Biochemist: The target is malonyl-S-ACP:biotin-protein carboxyltransferase MADC from Malonomonas rubra: AKWTELQDKSFLEATARERAVGIVDEGTFTEFCGPFDKIYSPHLPLMGEAIEYDDGLVAGVGKIGKKPIFVISQEGRFIGGSIGEVSGAKMVKTIQLASDLYEEMVSEKPDLPEEMRPAVVISFETGGVRLHEANAGLLAHAEVMDQIQNCRGRVPIISLIGSRVGCFGGMGFVAAATDVIIMSQFGRLGLTGPEVIEQEMGKDEFDASDRALVYRTTGGKHKYIIGDCNYLAADSIRSFRETTTAVLQKPMEEIETFRRIGSMEKIKEQIELVKLSVSLKPKDSMDVWAHAGNENPESLINMTLDEFLAQAKRLKA

The starting nanobody is: EVQLVESGGGVVQPGRSLRLSCAASGFTFSSYYMHWVRQAPGKGLEWIGYIYHSGRTFYNPSLKSLVTISRDDSTNTLYLQMNSLRAEDTAIYYCAKGTPLYEALMKGRSFDYWGKGTLVTVSS

This is the structural model for those sequences.
Amino acid sequence: AKWTELQDKSFLEATARERAVGIVDEGTFTEFCGPFDKIYSPHLPLMGEAIEYDDGLVAGVGKIGKKPIFVISQEGRFIGGSIGEVSGAKMVKTIQLASDLYEEMVSEKPDLPEEMRPAVVISFETGGVRLHEANAGLLAHAEVMDQIQNCRGRVPIISLIGSRVGCFGGMGFVAAATDVIIMSQFGRLGLTGPEVIEQEMGKDEFDASDRALVYRTTGGKHKYIIGDCNYLAADSIRSFRETTTAVLQKPMEEIETFRRIGSMEKIKEQIELVKLSVSLKPKDSMDVWAHAGNENPESLINMTLDEFLAQAKRLKA
Amino acid sequence: EVQLVESGGGVVQPGRSLRLSCAASGFTFSSYYMHWVRQAPGKGLEWIGYIYHSGRTFYNPSLKSLVTISRDDSTNTLYLQMNSLRAEDTAIYYCAKGTPLYEALMKGRSFDYWGKGTLVTVSS
């Protein structure tokens, strides 16, 4: 589809490649290890699934204005977006290239204008680590976290969460470690998938097939109110692109202020919110929304994005 | 003037190891990606790998287990260690200076200067 048509496409329903191409300026995206570069895990044929060209991860570089934008975009249609050896390596290397480019640019021009500062955008769509490559997948998570730490103060990293599969498992920790999290109301962010929560707590406490409950506990409106995400975008590539662009116009030191407290404290906060949600009835998010000062929390569900952003009250520390 | 001079080539028996060197001058060696590329007789160029100034390397997957690239920024020297050499490794081996990363990533041009190469012949 033409780039201009992608702008109106649902972020939820878009492919990983459509999201990646649509986030950066028209005609600027160059994909690393594209569809004709095949790298195989020895375990994928044993699973009986077709080998994909990109191991379920689109990686590349483009521009927003003069700013180089390194894009990592996960494809949930490939083994649930699970992270394997090849996709993990692609993610790590893409972030490394962004920091390498920043270092080179600053060495050439010490007063690098903010408009030229490279950035990383990660569009998450994953349920977690690929079971048959678990050791390689877990190592990739640690290496990605190392690269995120290496970028701090130098290369901003923006998380986009609005895809169908959401951002679960170890990648939830990765997203929390990035500088800014942008979600749509359909985006889902959590440490565990709804089915694992249901299995641990029983269906009476948490029904994973109840999609309204899932969105109320892991979804963008709830995460925005509790401060787990920084921005809420509409479900379109255009809205994610415009929000990303606006964030990246800010100076790096301002972007750093959006980052949550260190990852361990973020994990503890998420655990406490999960415990609270388990103790509540099926309207758990709405009870939290009321506690934040929203007098009619049910009305927030059906608000347009603009109405929600204008009226919704967020939890305060 | 940028100069890259490869050395260490010659005739070597199959199964043996060989280390090639590339002496660099005319630029700030420590600031650039450096590459090894080879060309077998009658064949096209084959990229072997690169090394960044941080020491990080990346290799052609088909050669990954056979080669190691290193650099010594204090002597402006790039190295290629090749192990378990085979007849098909007979080639002219070149070192190449990477373009600035911006040019490589944003404009697709990976190399700007090459050495004259050093011939490696793997023969009984």

Structural biologist: Every structure and binding outcome here is predicted by computer rather than measured.

Biochemist: Numbering sequentially along each chain, what do R56N in CDR2 and M106R in CDR3 do?

Structural biologist: The mutant ranks lower, so the parent sequence stays. Originally, Arg56 forms a salt bridge with target Asp100, and Met106 rests against target Val61, Lys63 and Pro68. The mutant cannot be placed reliably; losing the charge pair or putting a charge on that largely nonpolar patch could be responsible.

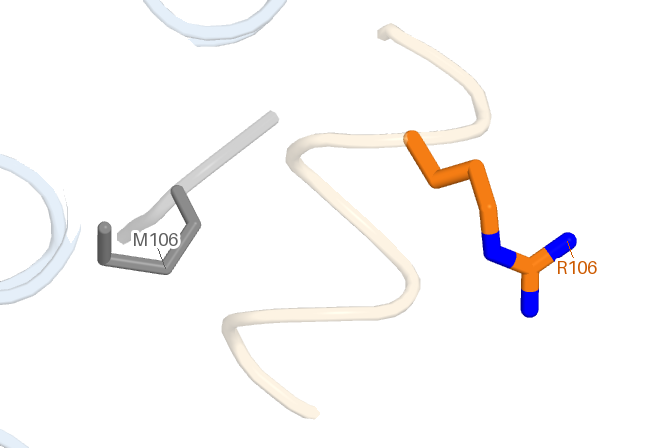
M106R, with the old binder overlaid on the new pose, the old side chain gray and the new orange; target residues, otherwise blue, are too distant to draw. These views use one predicted model apiece and draw its polar contacts as dashes; the text counts only contacts that most of the models share.

Biochemist: What about G98A and M106T, both in CDR3?

Structural biologist: They rank slightly higher and are kept. Residue 98 makes no stable contact either way, and the shorter Thr106 only grazes target Thr30 and Val61. The binder shifts, giving up some CDR3 contacts while Tyr32 and Tyr52 gain hydrogen bonds to target Glu108 and Asp100, respectively.

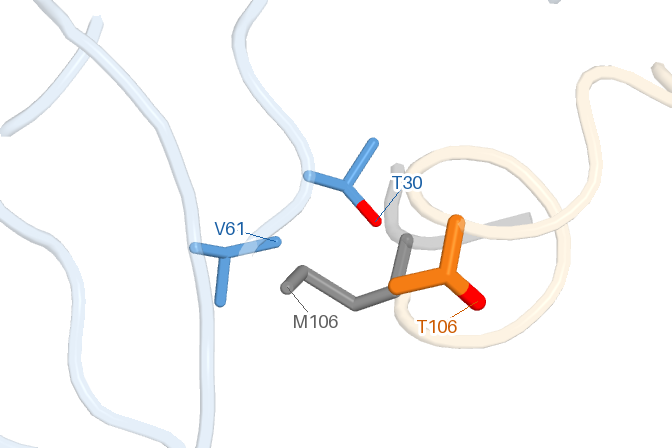
M106T beside target Thr30 and Val61, with the old binder overlaid on the new pose.

Biochemist: And Y32F in CDR1, with A98G?

Structural biologist: This is a better predicted binder and becomes the parent sequence. Lacking a hydroxyl, Phe32 packs against target Glu108 instead of hydrogen bonding, while residue 98 stays off the interface. Binder Phe58 gains contact with target Gly48, but Tyr52 loses its new bond, so the contacts don't clearly explain the gain.

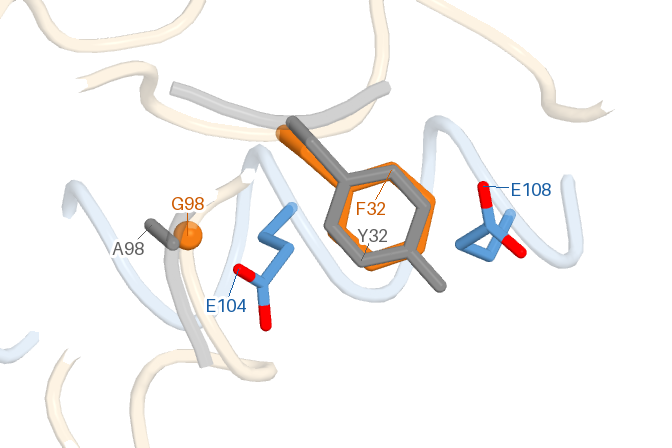
Y32F and A98G, with target Glu104 and Glu108.

Biochemist: How do T28I and F32Y fare in CDR1?

Structural biologist: They are expected to enhance affinity, and both carry forward. Ile28 lies against target Glu108, which threonine only brushed. Tyr32 bonds to that glutamate again and also packs against target Glu104, while binder Tyr33 gains a hydrogen bond to target Asp100. Fuller packing may outweigh hydrogen bonds lost elsewhere.

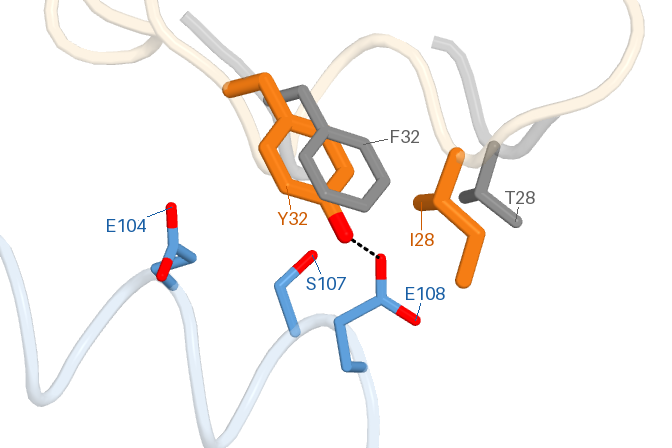
F32Y and T28I, with target Glu104, Ser107 and Glu108.

Biochemist: What happens with I28T and Y33W?

Structural biologist: The ranking is essentially unchanged, and the parent sequence stays. Thr28 loosens contact with target Glu108. In CDR1, Trp33 keeps tyrosine's packing against target Leu46 but loses its bond to target Asp100. New hydrogen bonds from binder Ser31 and Tyr50 may compensate.

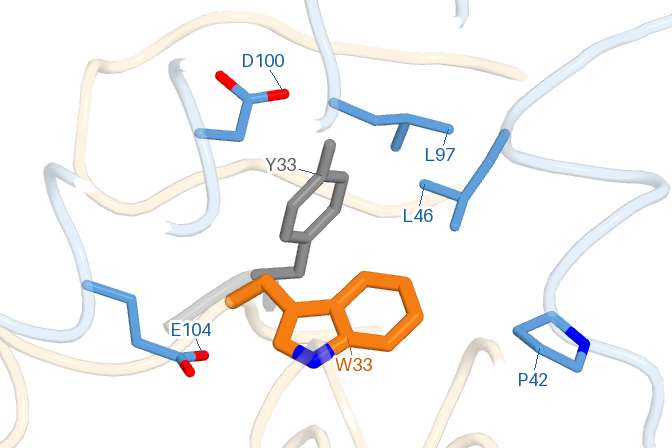
Y33W, with target Pro42, Leu46, Leu97, Asp100 and Glu104.

Biochemist: And I28T with T106Q?

Structural biologist: That is a far poorer predicted binder, so it is dropped. Ile28's packing against target Glu108 and Thr106's light contacts give way to no dependable pose. Since the previous mutant tolerates I28T, I suspect the longer, polar glutamine fits badly near target Val61, though it isn't tested alone.

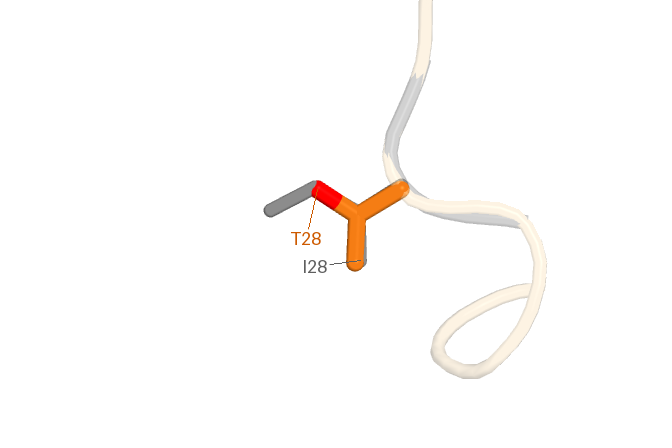
I28T, with the old binder overlaid on the new pose and no target residue near enough to draw.

Biochemist: What about F58Y in CDR2 and Y102I in CDR3?

Structural biologist: They are expected to reduce affinity sharply, and neither is kept. In the parent sequence, Phe58 meets target Gly48 and Glu49, while Tyr102 spans target Val61, Lys63, Pro68 and Leu101. The mutant's placement is uncertain. Isoleucine may not cover that patch as a ring does, but the added hydroxyl at 58 could also matter.

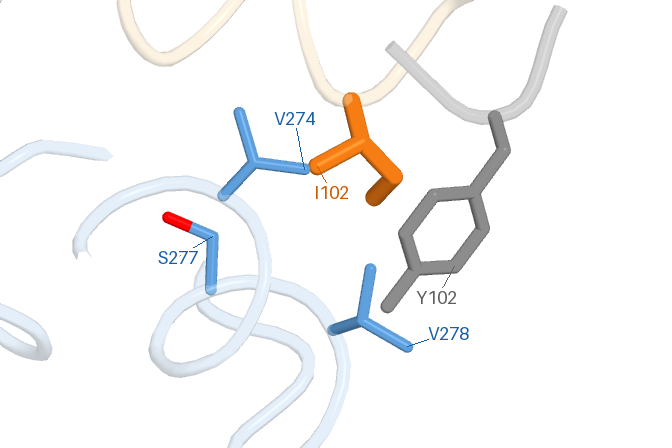
Y102I near target Val274, Ser277 and Val278, with the old binder overlaid on the new pose.

Biochemist: How about I28T, H53Q and G98S together?

Structural biologist: The mutant ranks far lower and is set aside. Beforehand, Ile28 touches target Glu108, His53 in CDR2 touches target Glu103, and Gly98 has no steady partner. Without a trustworthy new pose, I can't separate losing the histidine ring from a possible change in CDR3's shape.

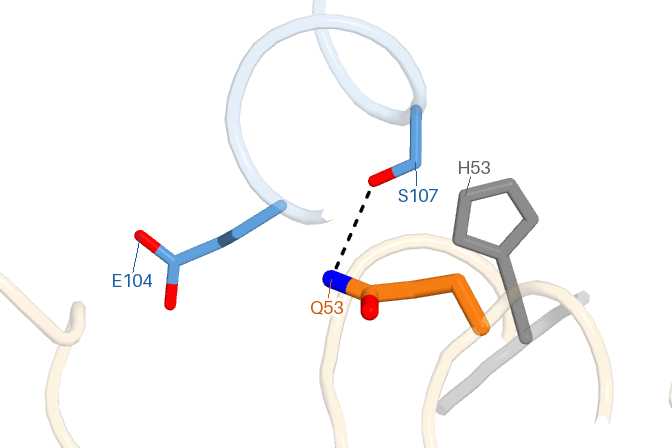
H53Q near target Glu104 and Ser107, with the old binder overlaid on the new pose.

Biochemist: And I28T with K107E in CDR3?

Structural biologist: This pair ranks higher and gives the new parent sequence. Thr28 replaces isoleucine's packing with a hydrogen bond to target Glu108, and Tyr52 gains one to target Glu103; hydroxyls suit these carboxylates. Binder residue 107 has no lasting contact with either charge, so any contribution is probably indirect.

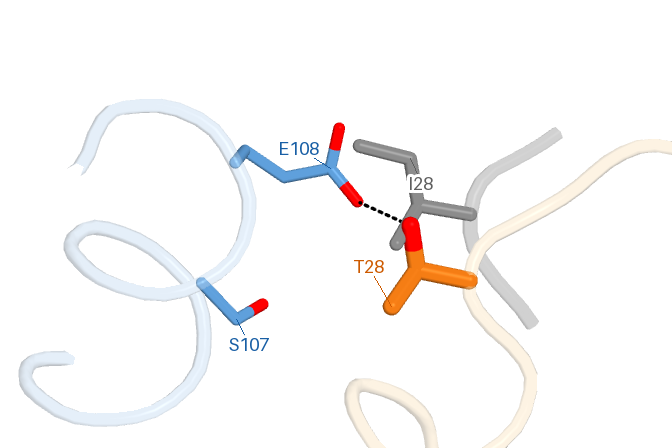
I28T, with target Ser107 and Glu108.

Biochemist: What do S30T in CDR1 and E107K do?

Structural biologist: Predicted binding is about level, so neither is adopted. Binder Thr30 skims target Ser107, where serine had no stable contact, and Lys107, like the glutamate, finds no partner. The pose moves, and Thr28 loses its bond to target Glu108 at no evident net cost.

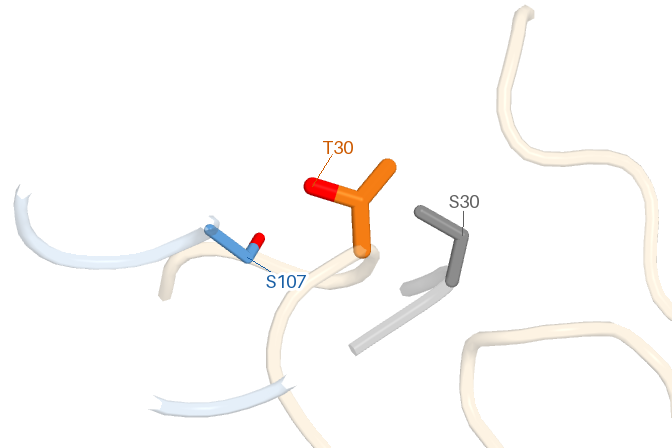
S30T, with target Ser107.

Biochemist: And S31G in CDR1 with E107K?

Structural biologist: That is a slightly better predicted binder, and both mutations are kept. Ser31's hydrogen bond to target Ser107 becomes a glancing contact with target Glu104 and Ser107, while binder residue 107 remains unengaged. Tyr50 gains a bond to target Lys93, but several bonds to target Glu103 and Glu108 vanish, leaving the small gain unexplained.

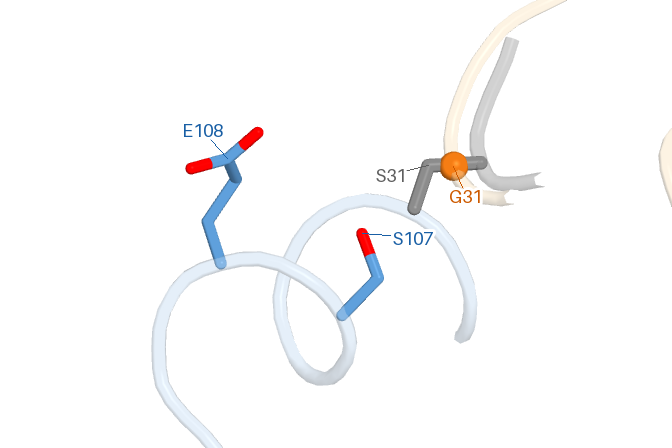
S31G, with target Ser107 and Glu108.

Biochemist: What comes of T28R and F58E?

Structural biologist: Expected affinity hardly moves, and the parent sequence stands. Arg28 retains threonine's packing against target Ser107 and adds a salt bridge to target Glu108. Glu58 trades the ring's contact with target Gly48 for salt bridges to target Lys38 and Lys93. Lost Tyr32 packing and the cost of stripping water from charges may offset these pairs.

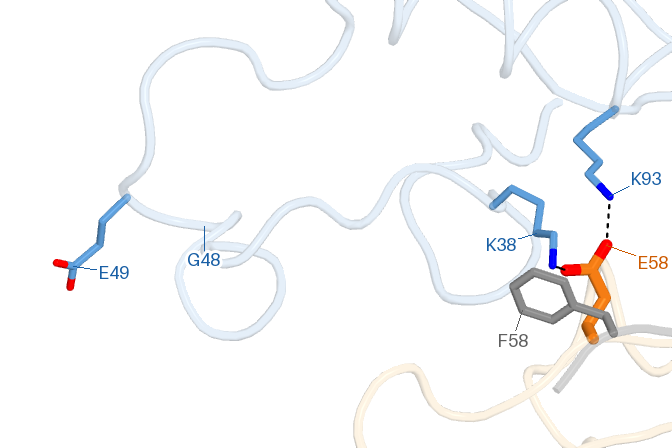
F58E, with target Lys38, Gly48, Glu49 and Lys93.

Biochemist: How about F27Y and G31S in CDR1?

Structural biologist: They rank about the same and aren't retained. Neither ring at 27 steadily engages the target. Ser31 recovers its bond to target Ser107, and His53 its bond to target Glu103, suggesting these bonds add little overall.

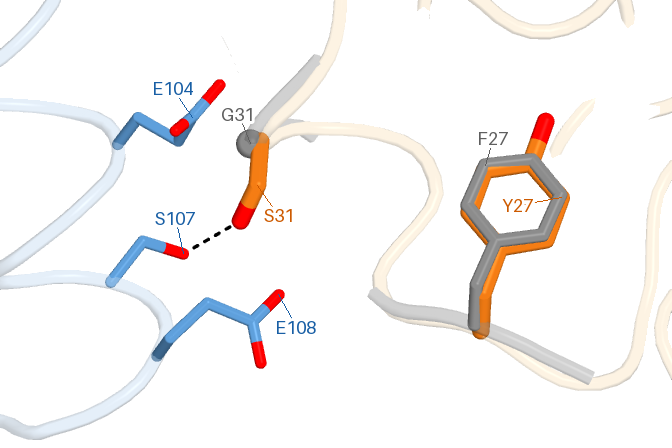
G31S and F27Y, with target Glu104, Ser107 and Glu108.

Biochemist: And T28R, G31A and G98S?

Structural biologist: The mutant is a poorer predicted binder and is discarded. Arg28 extends threonine's contact with target Ser107 to target Glu108, Ala31 touches lightly as glycine did, and Tyr50 loses its bond to target Lys93. Residue 98 still has no steady contact, but both mutants carrying serine there rank lower, hinting at an effect on loop shape.

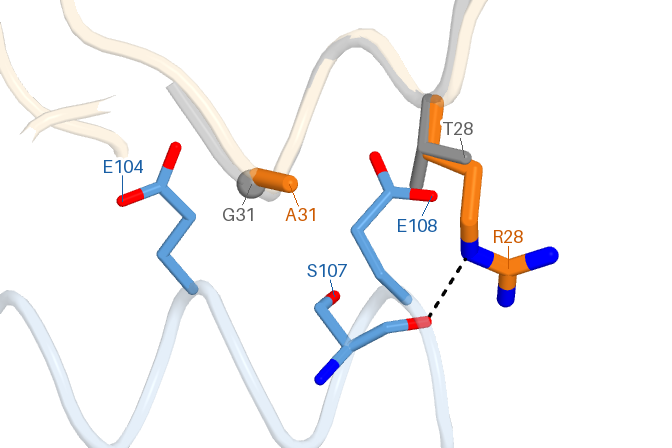
T28R and G31A, with target Glu104, Ser107 and Glu108.

Biochemist: Which design ranks highest overall?

Structural biologist: The one differing from the start only by S31G and M106T: EVQLVESGGGVVQPGRSLRLSCAASGFTFSGYYMHWVRQAPGKGLEWIGYIYHSGRTFYNPSLKSLVTISRDDSTNTLYLQMNSLRAEDTAIYYCAKGTPLYEALTKGRSFDYWGKGTLVTVSS

It is a far better predicted binder than the start, with moderate confidence in its modelled interface.

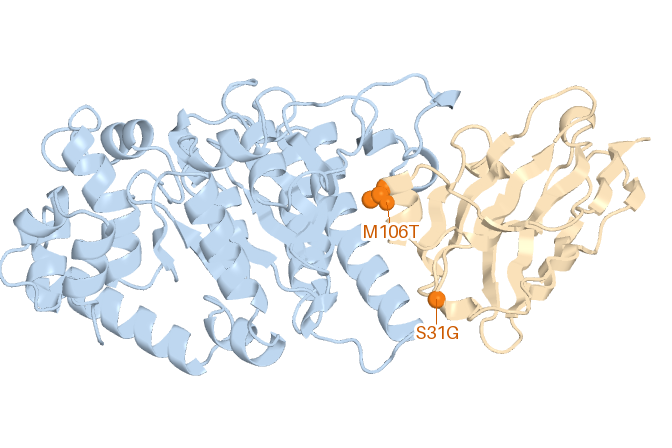
The final complex, with the target pale blue, the binder pale orange, and S31G and M106T marked by orange spheres.

Biochemist: So what does this target want from a binder?

Structural biologist: The predictions favor a nonpolar, aromatic core. Binder Leu101 and Leu105 cover target Leu46 and nearby hydrophobic residues, Tyr102 covers the patch around target Val61, and binder Trp47, Tyr50 and Phe58 line the target from Pro45 to Gly48. The acidic helix suits hydrogen bond donors: binder Tyr33, Tyr52 and positively charged Arg56 at target Asp100, and binder Tyr32 at target Glu108.

They also favor threonine at binder position 106 and a small residue at 31, while 28 is permissive. Extra salt bridges bring no clear benefit. Long polar side chains at 106, serine at 98, and replacing Arg56, His53 or Tyr102 look best avoided, although each warning comes from combined mutations.